Designing a minibinder for a Microgenomates phosphoesterase

A lone lysine stands out at this binding site, a surface made mostly of loops and dotted with histidines and isoleucines. The target is a phosphoesterase from the Microgenomates group, possibly a single domain of it.

Target sequence: MRTLVISDSHGHIANLKHIMGFVKKYDISAVIHAGDWNTIESVKTVLEFGVPLYTVMGNADIDEGMEEYLTLNTKGFDRDFLKIEIDGRKIGIIHKALINDKRFESLDVLISGHYHSKEEKMVDFVKFVRPGAVINGVNFAIYETENNSIEFISEKYD

Starting binder: QEDPEDRAERDFLRELNAALAAEPDPEEANHMRTFAMKKYFRRGPGEDLEEQAAELIEEYRRLRQ

Here is the predicted structure of the unmutated complex.
Amino acid sequence: MRTLVISDSHGHIANLKHIMGFVKKYDISAVIHAGDWNTIESVKTVLEFGVPLYTVMGNADIDEGMEEYLTLNTKGFDRDFLKIEIDGRKIGIIHKALINDKRFESLDVLISGHYHSKEEKMVDFVKFVRPGAVINGVNFAIYETENNSIEFISEKYD
Amino acid sequence: QEDPEDRAERDFLRELNAALAAEPDPEEANHMRTFAMKKYFRRGPGEDLEEQAAELIEEYRRLRQ
């Protein structure tokens, strides 16, 4: 099963729409967004594609009613840290990952945002992943549950 | 204790949203916000976040004409 992984879109609806255009190409079954949506409107834009959404809040998610909206309209949400399981893979989602957070110890993969750089590294058998920031372009990753692998995809559009 | 960079980002966004309230077209407000946030991340926080937000909106408008 393939999941589309994004973060830090900061209200960039055009980049979100472009990225969601890849859902069919990569046979995406779920979307993970690691926070910093900035606007409820940008969440609605993603939800309109009809793919299950799992998300958390970031520091920039100050829009009034954002927490309530995410709670009511997504497949999975937590204000801080969301732990889900897809095909037996334990996936953690958090906006800003701090080293030595004990909540990460049981995971196959931790997905985070906040920093704009892409990252894939192993820490104590947990794969740490940052997809890169949507505000900076068509930046996303594909997480494949079968082999616990990540593929980074970037396309520059100015 | 909140990280100072995270607090500055939130405070800038509050000033930006307040300034954008004057823009009646939601699509244009979204373009202004996107432009301003992108510049904010590149330049970092100014000394006066309210002034910085207003200046970035004005910069956007000059480029859009």

The structures are computer predictions, and each outcome is calculated from the modelled interface rather than measured. Every round changes the reference, meaning the best binder so far. Residues belong to the binder unless identified as the target's.

Round 1. What does R33Q/F41M do to the starting design? Prediction: The pair is very harmful. In the reference's second helix, R33 rests against target T39, and the F41 ring meets target H10, H116 and I135. The variant cannot be placed reliably, so its new contacts are unknown.

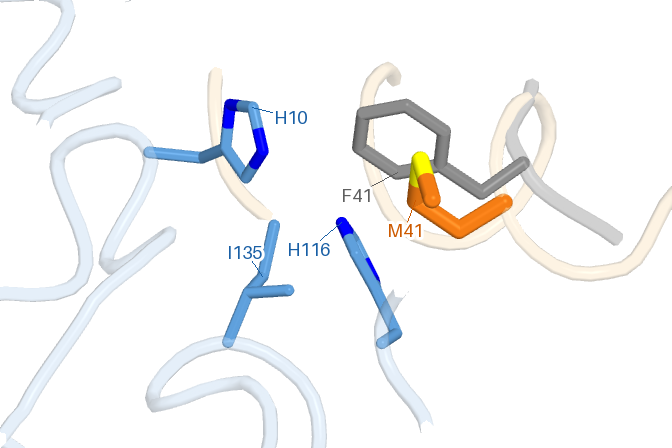
F41M near target H10, H116 and I135, with the old side chain gray, the new one orange and target residues blue. Only one of the repeated predictions is pictured each time, with dashes for its possible hydrogen bonds; the text follows the consensus of the predictions, so the two can differ.

Round 2. How does R7Y/N30I fare? Prediction: It does great harm, leaving the binding position uncertain. R7, in the first helix, has no lasting target contact, whereas N30, in the second, hydrogen-bonds to the backbone of target G11. An isoleucine side chain cannot make that bond, which may explain the loss.

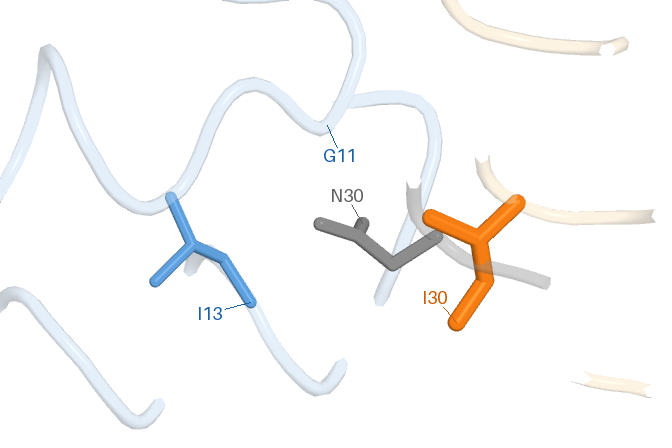
N30I beside target G11 and I13.

Round 3. What comes of L13A/K38Q? Prediction: This is very helpful, and it becomes the reference. L13 lay against target A60 and I62, while the smaller alanine only grazes these and target N38. Q38 keeps lysine's contact with target I135 and adds a hydrogen bond to its backbone. Elsewhere, E9 meets target A60, N17 bonds to target D63, and N30 reaches target I13. The helices may settle more snugly, though neither change can be credited alone.

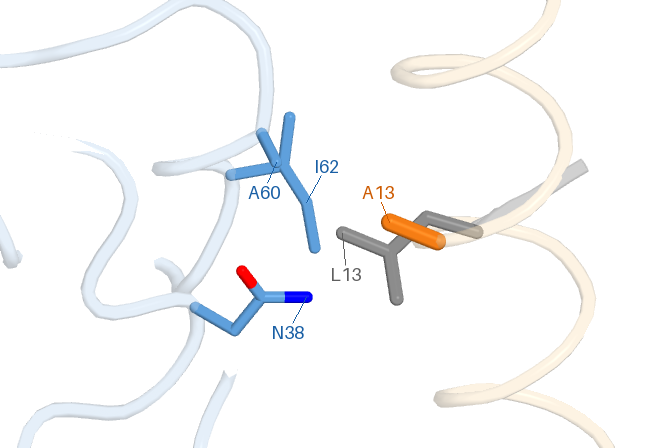
L13A with target N38, A60 and I62.

Round 4. What is the effect of R14I/F41S? Prediction: Together they are very harmful. I14 sits against target I62, which arginine only brushed. S41 hydrogen-bonds to target H116 but gives up the ring's packing with target H10 and H116. A small polar group seems a poor substitute for that broad surface.

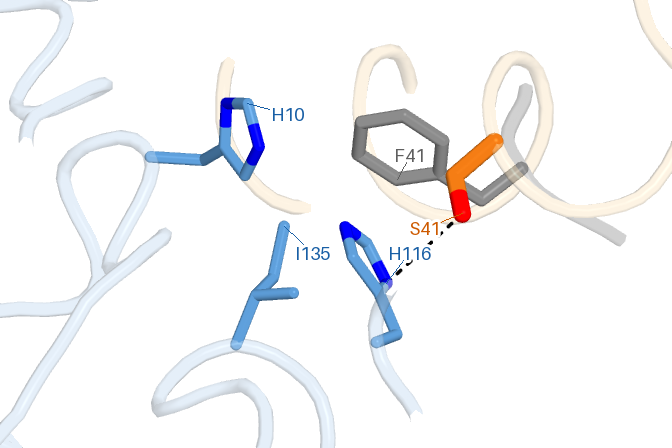
F41S with target H10, H116 and I135.

Round 5. How does E9N/R33H compare with the reference? Prediction: It is harmful. N9 removes a negative charge near target D36, but loses glutamate's hydrogen bond to target N59 and only skims target A60. H33 touches target N38 as well as T39, and Q38 gains a bond to target H12. Glutamate's reach may be worth more than relief from repulsion.

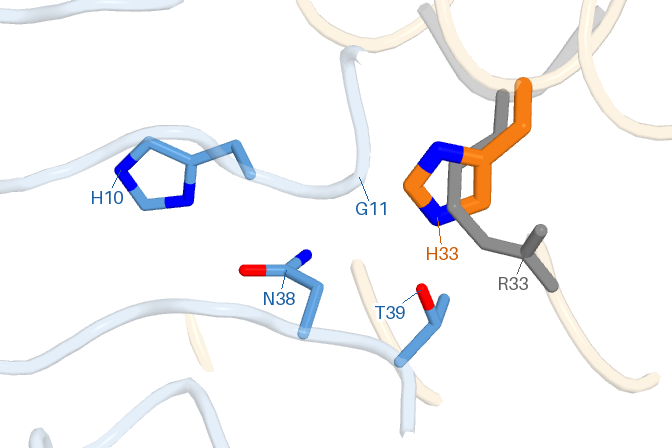
R33H among target H10, G11, N38 and T39.

Round 6. What happens with D6E/N30L? Prediction: The harm is large, and no dependable complex emerges. D6 forms a salt bridge with target K96, a hydrogen bond to target H114 and a backbone hydrogen bond with target N59. Glutamate keeps the charge but may be too long, while leucine lacks the amide that suits N30 to target G11.

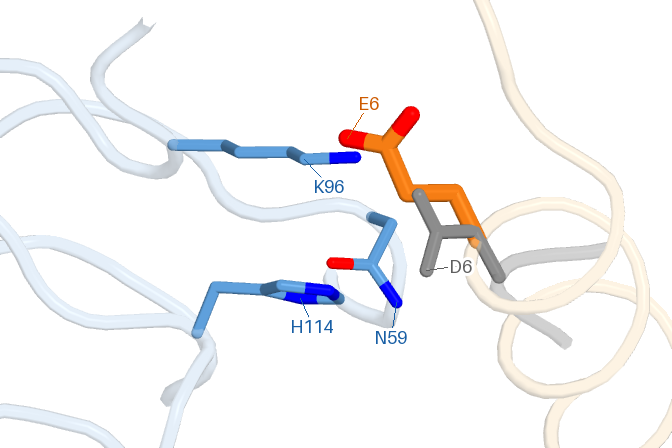
D6E near target N59, K96 and H114.

Round 7. Where does E9V/A13I leave the design? Prediction: The pair is harmless but brings no gain, so the reference stays. V9 sheds both the repulsion from target D36 and the bond to target N59. I13 presses more fully than alanine against target A60 and I62, so gains and losses may cancel.

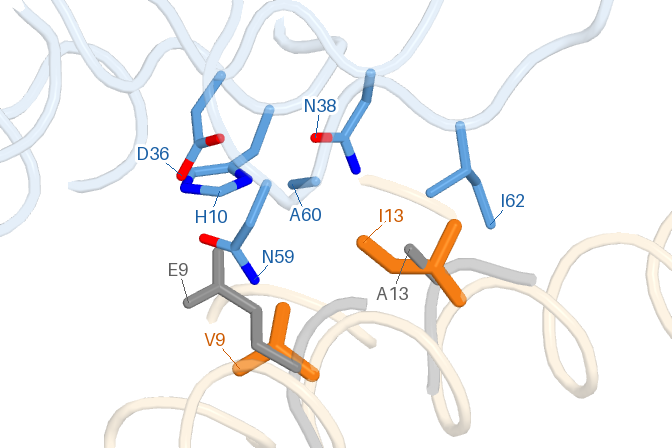
E9V/A13I with target D36, N59, A60 and I62.

Round 8. What about A13M/F41L? Prediction: This combination is very harmful, and its placement is unreliable. Methionine adds length where alanine lightly touched target A60 and I62, and leucine removes the flat ring beside target H10 and H116. Since position 13 has accommodated isoleucine, the missing ring is the likelier cause.

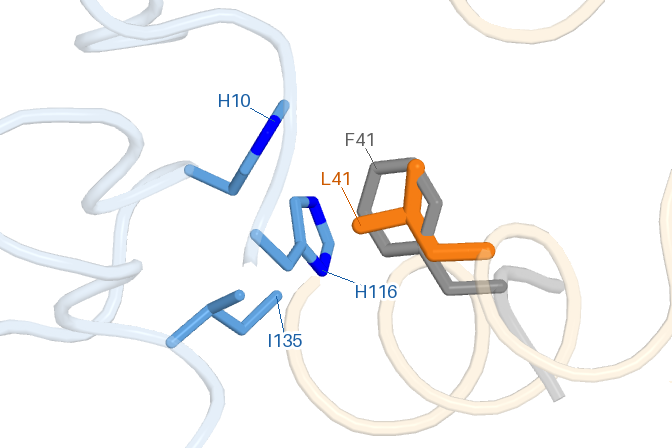
F41L beside target H10, H116 and I135.

Round 9. How does the binder respond to N17A/M37I? Prediction: It suffers great harm, with no trustworthy fit to the target. N17 touches target I62 and hydrogen-bonds to target D63, a bond alanine cannot supply. Flexible M37 lies against target H10, where branched isoleucine may fit poorly.

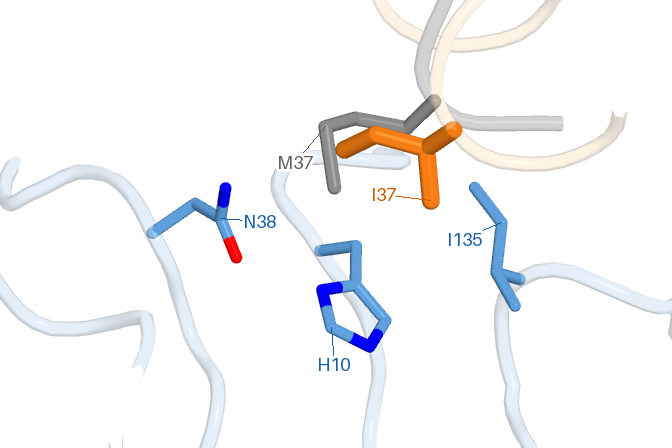
M37I near target H10, N38 and I135.

Round 10. What follows from D3S/F41M? Prediction: The changes are very harmful, and the new contacts cannot be established. Serine lacks the charge for the salt bridge from loop residue D3 to target K96. Methionine again replaces the ring at target H10 and H116, casting suspicion on F41M without isolating it.

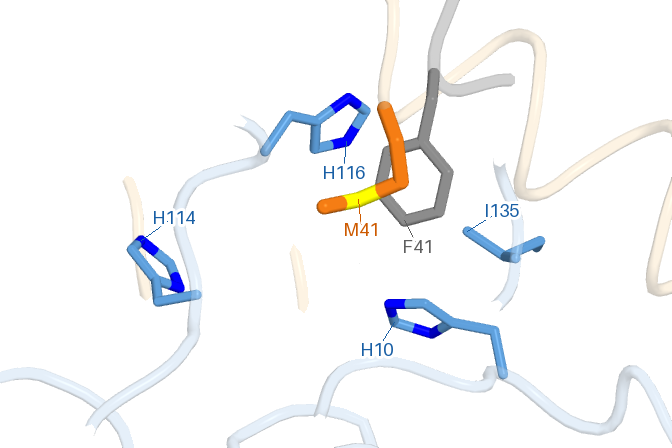
F41M with target H10, H114, H116 and I135.

Round 11. What does R14L/T34V bring? Prediction: It is helpful and is carried forward as the reference. L14 settles against target I62, which arginine scarcely reached. V34 keeps threonine's contact with target H12, with a methyl in place of the hydroxyl. Better nonpolar packing plausibly outweighs the loss of D6's backbone bond with target N59 and N30's contact with target I13.

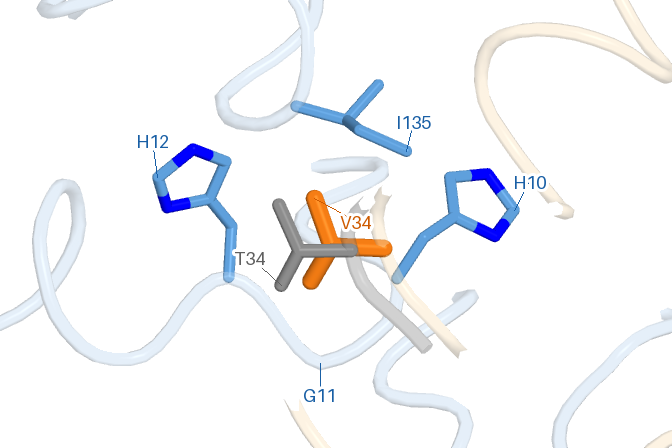
T34V among target H10, G11, H12 and I135.

Round 12. How does N17K/R33W turn out? Prediction: Harmless, but about level with the reference, which is kept. K17 replaces the hydrogen bond to target D63 with a salt bridge. W33 trades contact with target T39 for target G11 and N38, and bonds to the backbone of target H10, while A13 loses target A60. The contacts do not readily explain the lack of gain.

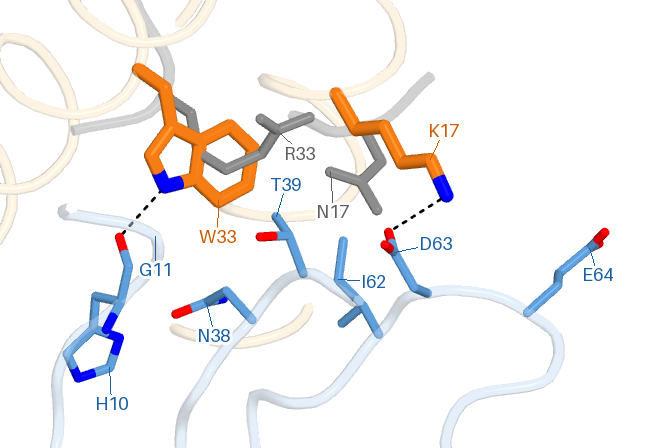
N17K/R33W with target H10, G11, N38, T39, I62 and D63.

Round 13. What results from R33P/F41H? Prediction: Severe harm, with the binder's position left in doubt. Proline may distort the second helix where R33 met target T39. Histidine offers target H10, H116 and I135 a smaller, more polar ring than phenylalanine, and either change could be responsible.

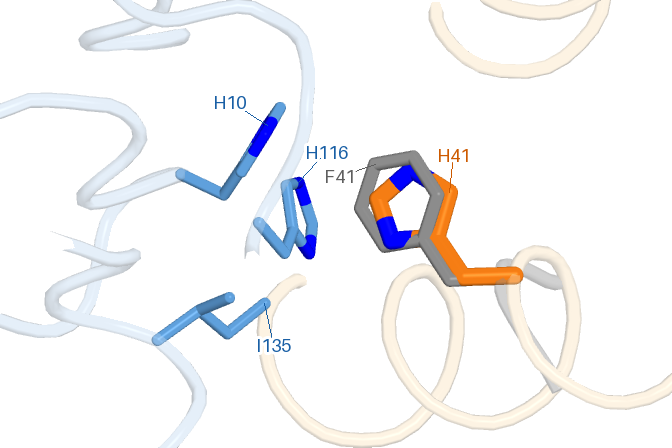
F41H, with the variant laid onto the earlier design's pose, near target H10, H116 and I135.

Round 14. How does R10K/F41P perform? Prediction: It is very harmful. K10 preserves arginine's contact with target I62, but P41 keeps no steady hold on target H10, H116 or I135. Although V34 now reaches target I135, the lost ring and proline's strain on the helix probably dominate.

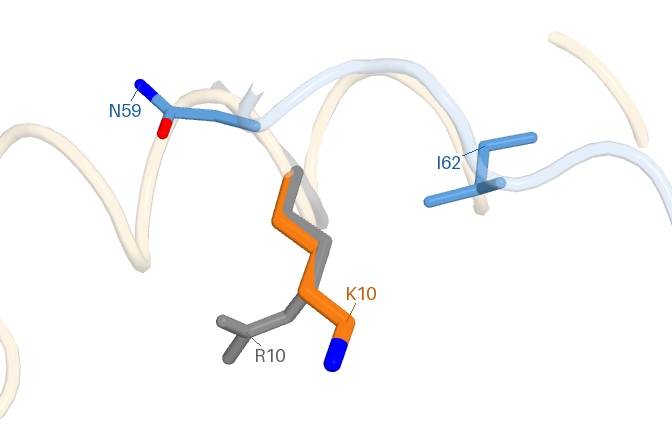
R10K beside target N59 and I62.

Round 15. What does E15A/N17K do? Prediction: The pair is harmless, leaving the design about equal, and is not adopted. Position 15 has no lasting target contact before or after. K17 stays against target I62 and again forms a salt bridge with target D63, apparently serving about as well as asparagine.

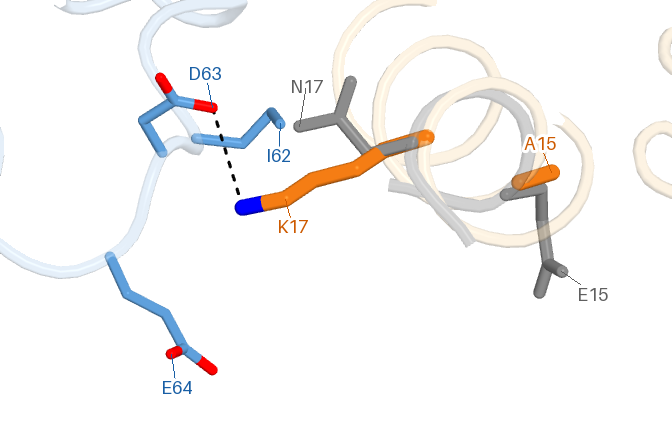
E15A/N17K with target I62, D63 and E64.

Round 16. What is the outcome of N17Y/N30D? Prediction: These changes are very harmful, and no reliable arrangement is found. Tyrosine may be too bulky for N17's place by target I62 and D63. Aspartate resembles asparagine in shape but cannot donate a hydrogen bond, which the backbone of target G11 may require.

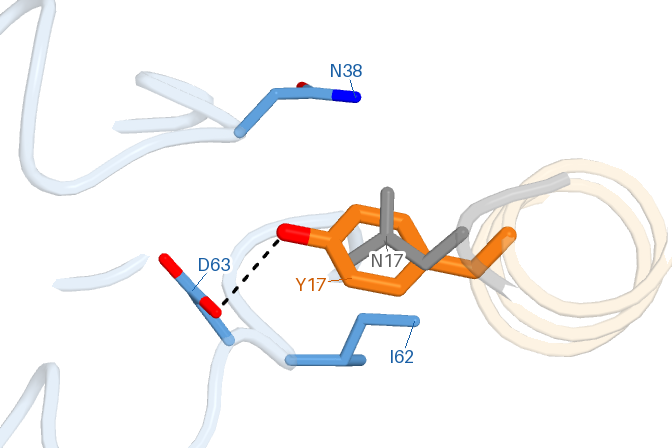
N17Y near target N38, I62 and D63.

Round 17. How does R33Q/F41A measure up? Prediction: It is harmful. Q33 exchanges contact with target T39 for a bond to the backbone of target H10. A41 only brushes target H116 and N136, giving up the ring's packing. M37 now reaches target I135, and the new contacts may explain why the harm is milder than in other rounds replacing F41.

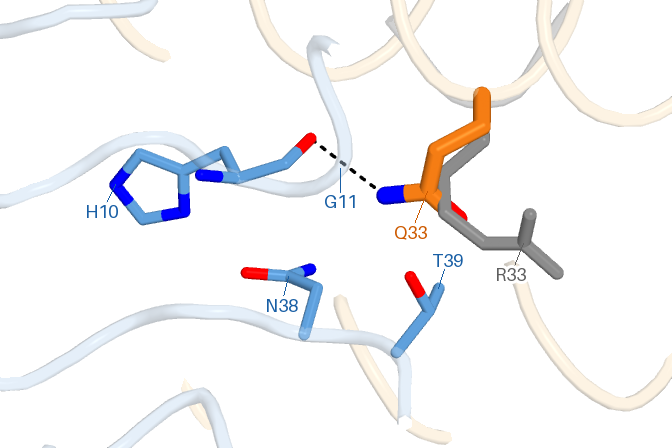
R33Q among target H10, G11, N38 and T39.

The best design is the reference from round 11, which carries L13A/R14L/T34V/K38Q. It is predicted to be far better than the start, and its interface is modelled with confidence.

Final binder: QEDPEDRAERDFALELNAALAAEPDPEEANHMRVFAMQKYFRRGPGEDLEEQAAELIEEYRRLRQ

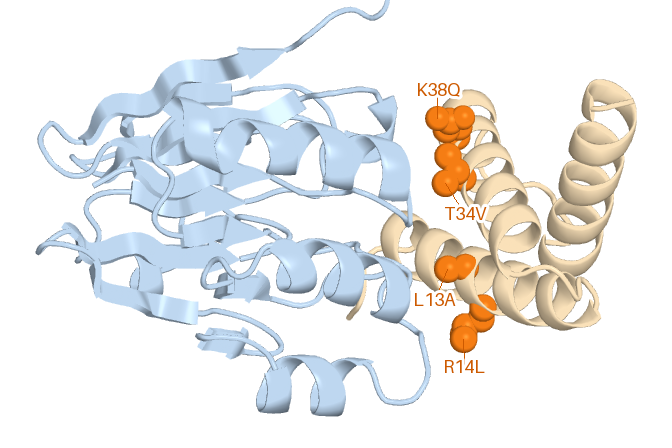
The whole final complex, with the target pale blue, the binder pale orange and side chains that differ from the start as orange spheres.

What does this target want from a binder? In and just before the first helix, the predictions favor acidic D3 and D6 facing target K96, with D6 also bonding to target H114. They favor nonpolar side chains around target A60 and I62, as A13 and L14 provide, and asparagine or lysine at 17 to partner target D63.

In the second helix, they favor amides at 30 and 38 for the backbones of target G11 and I135, valine at 34 against target H12, and methionine at 37 against target H10. Most consistently, they favor phenylalanine at 41, spanning target H10, H116 and I135. They argue against replacing F41 or N30 and against proline in this helix, though changes always come in pairs, so each single-position preference remains an inference.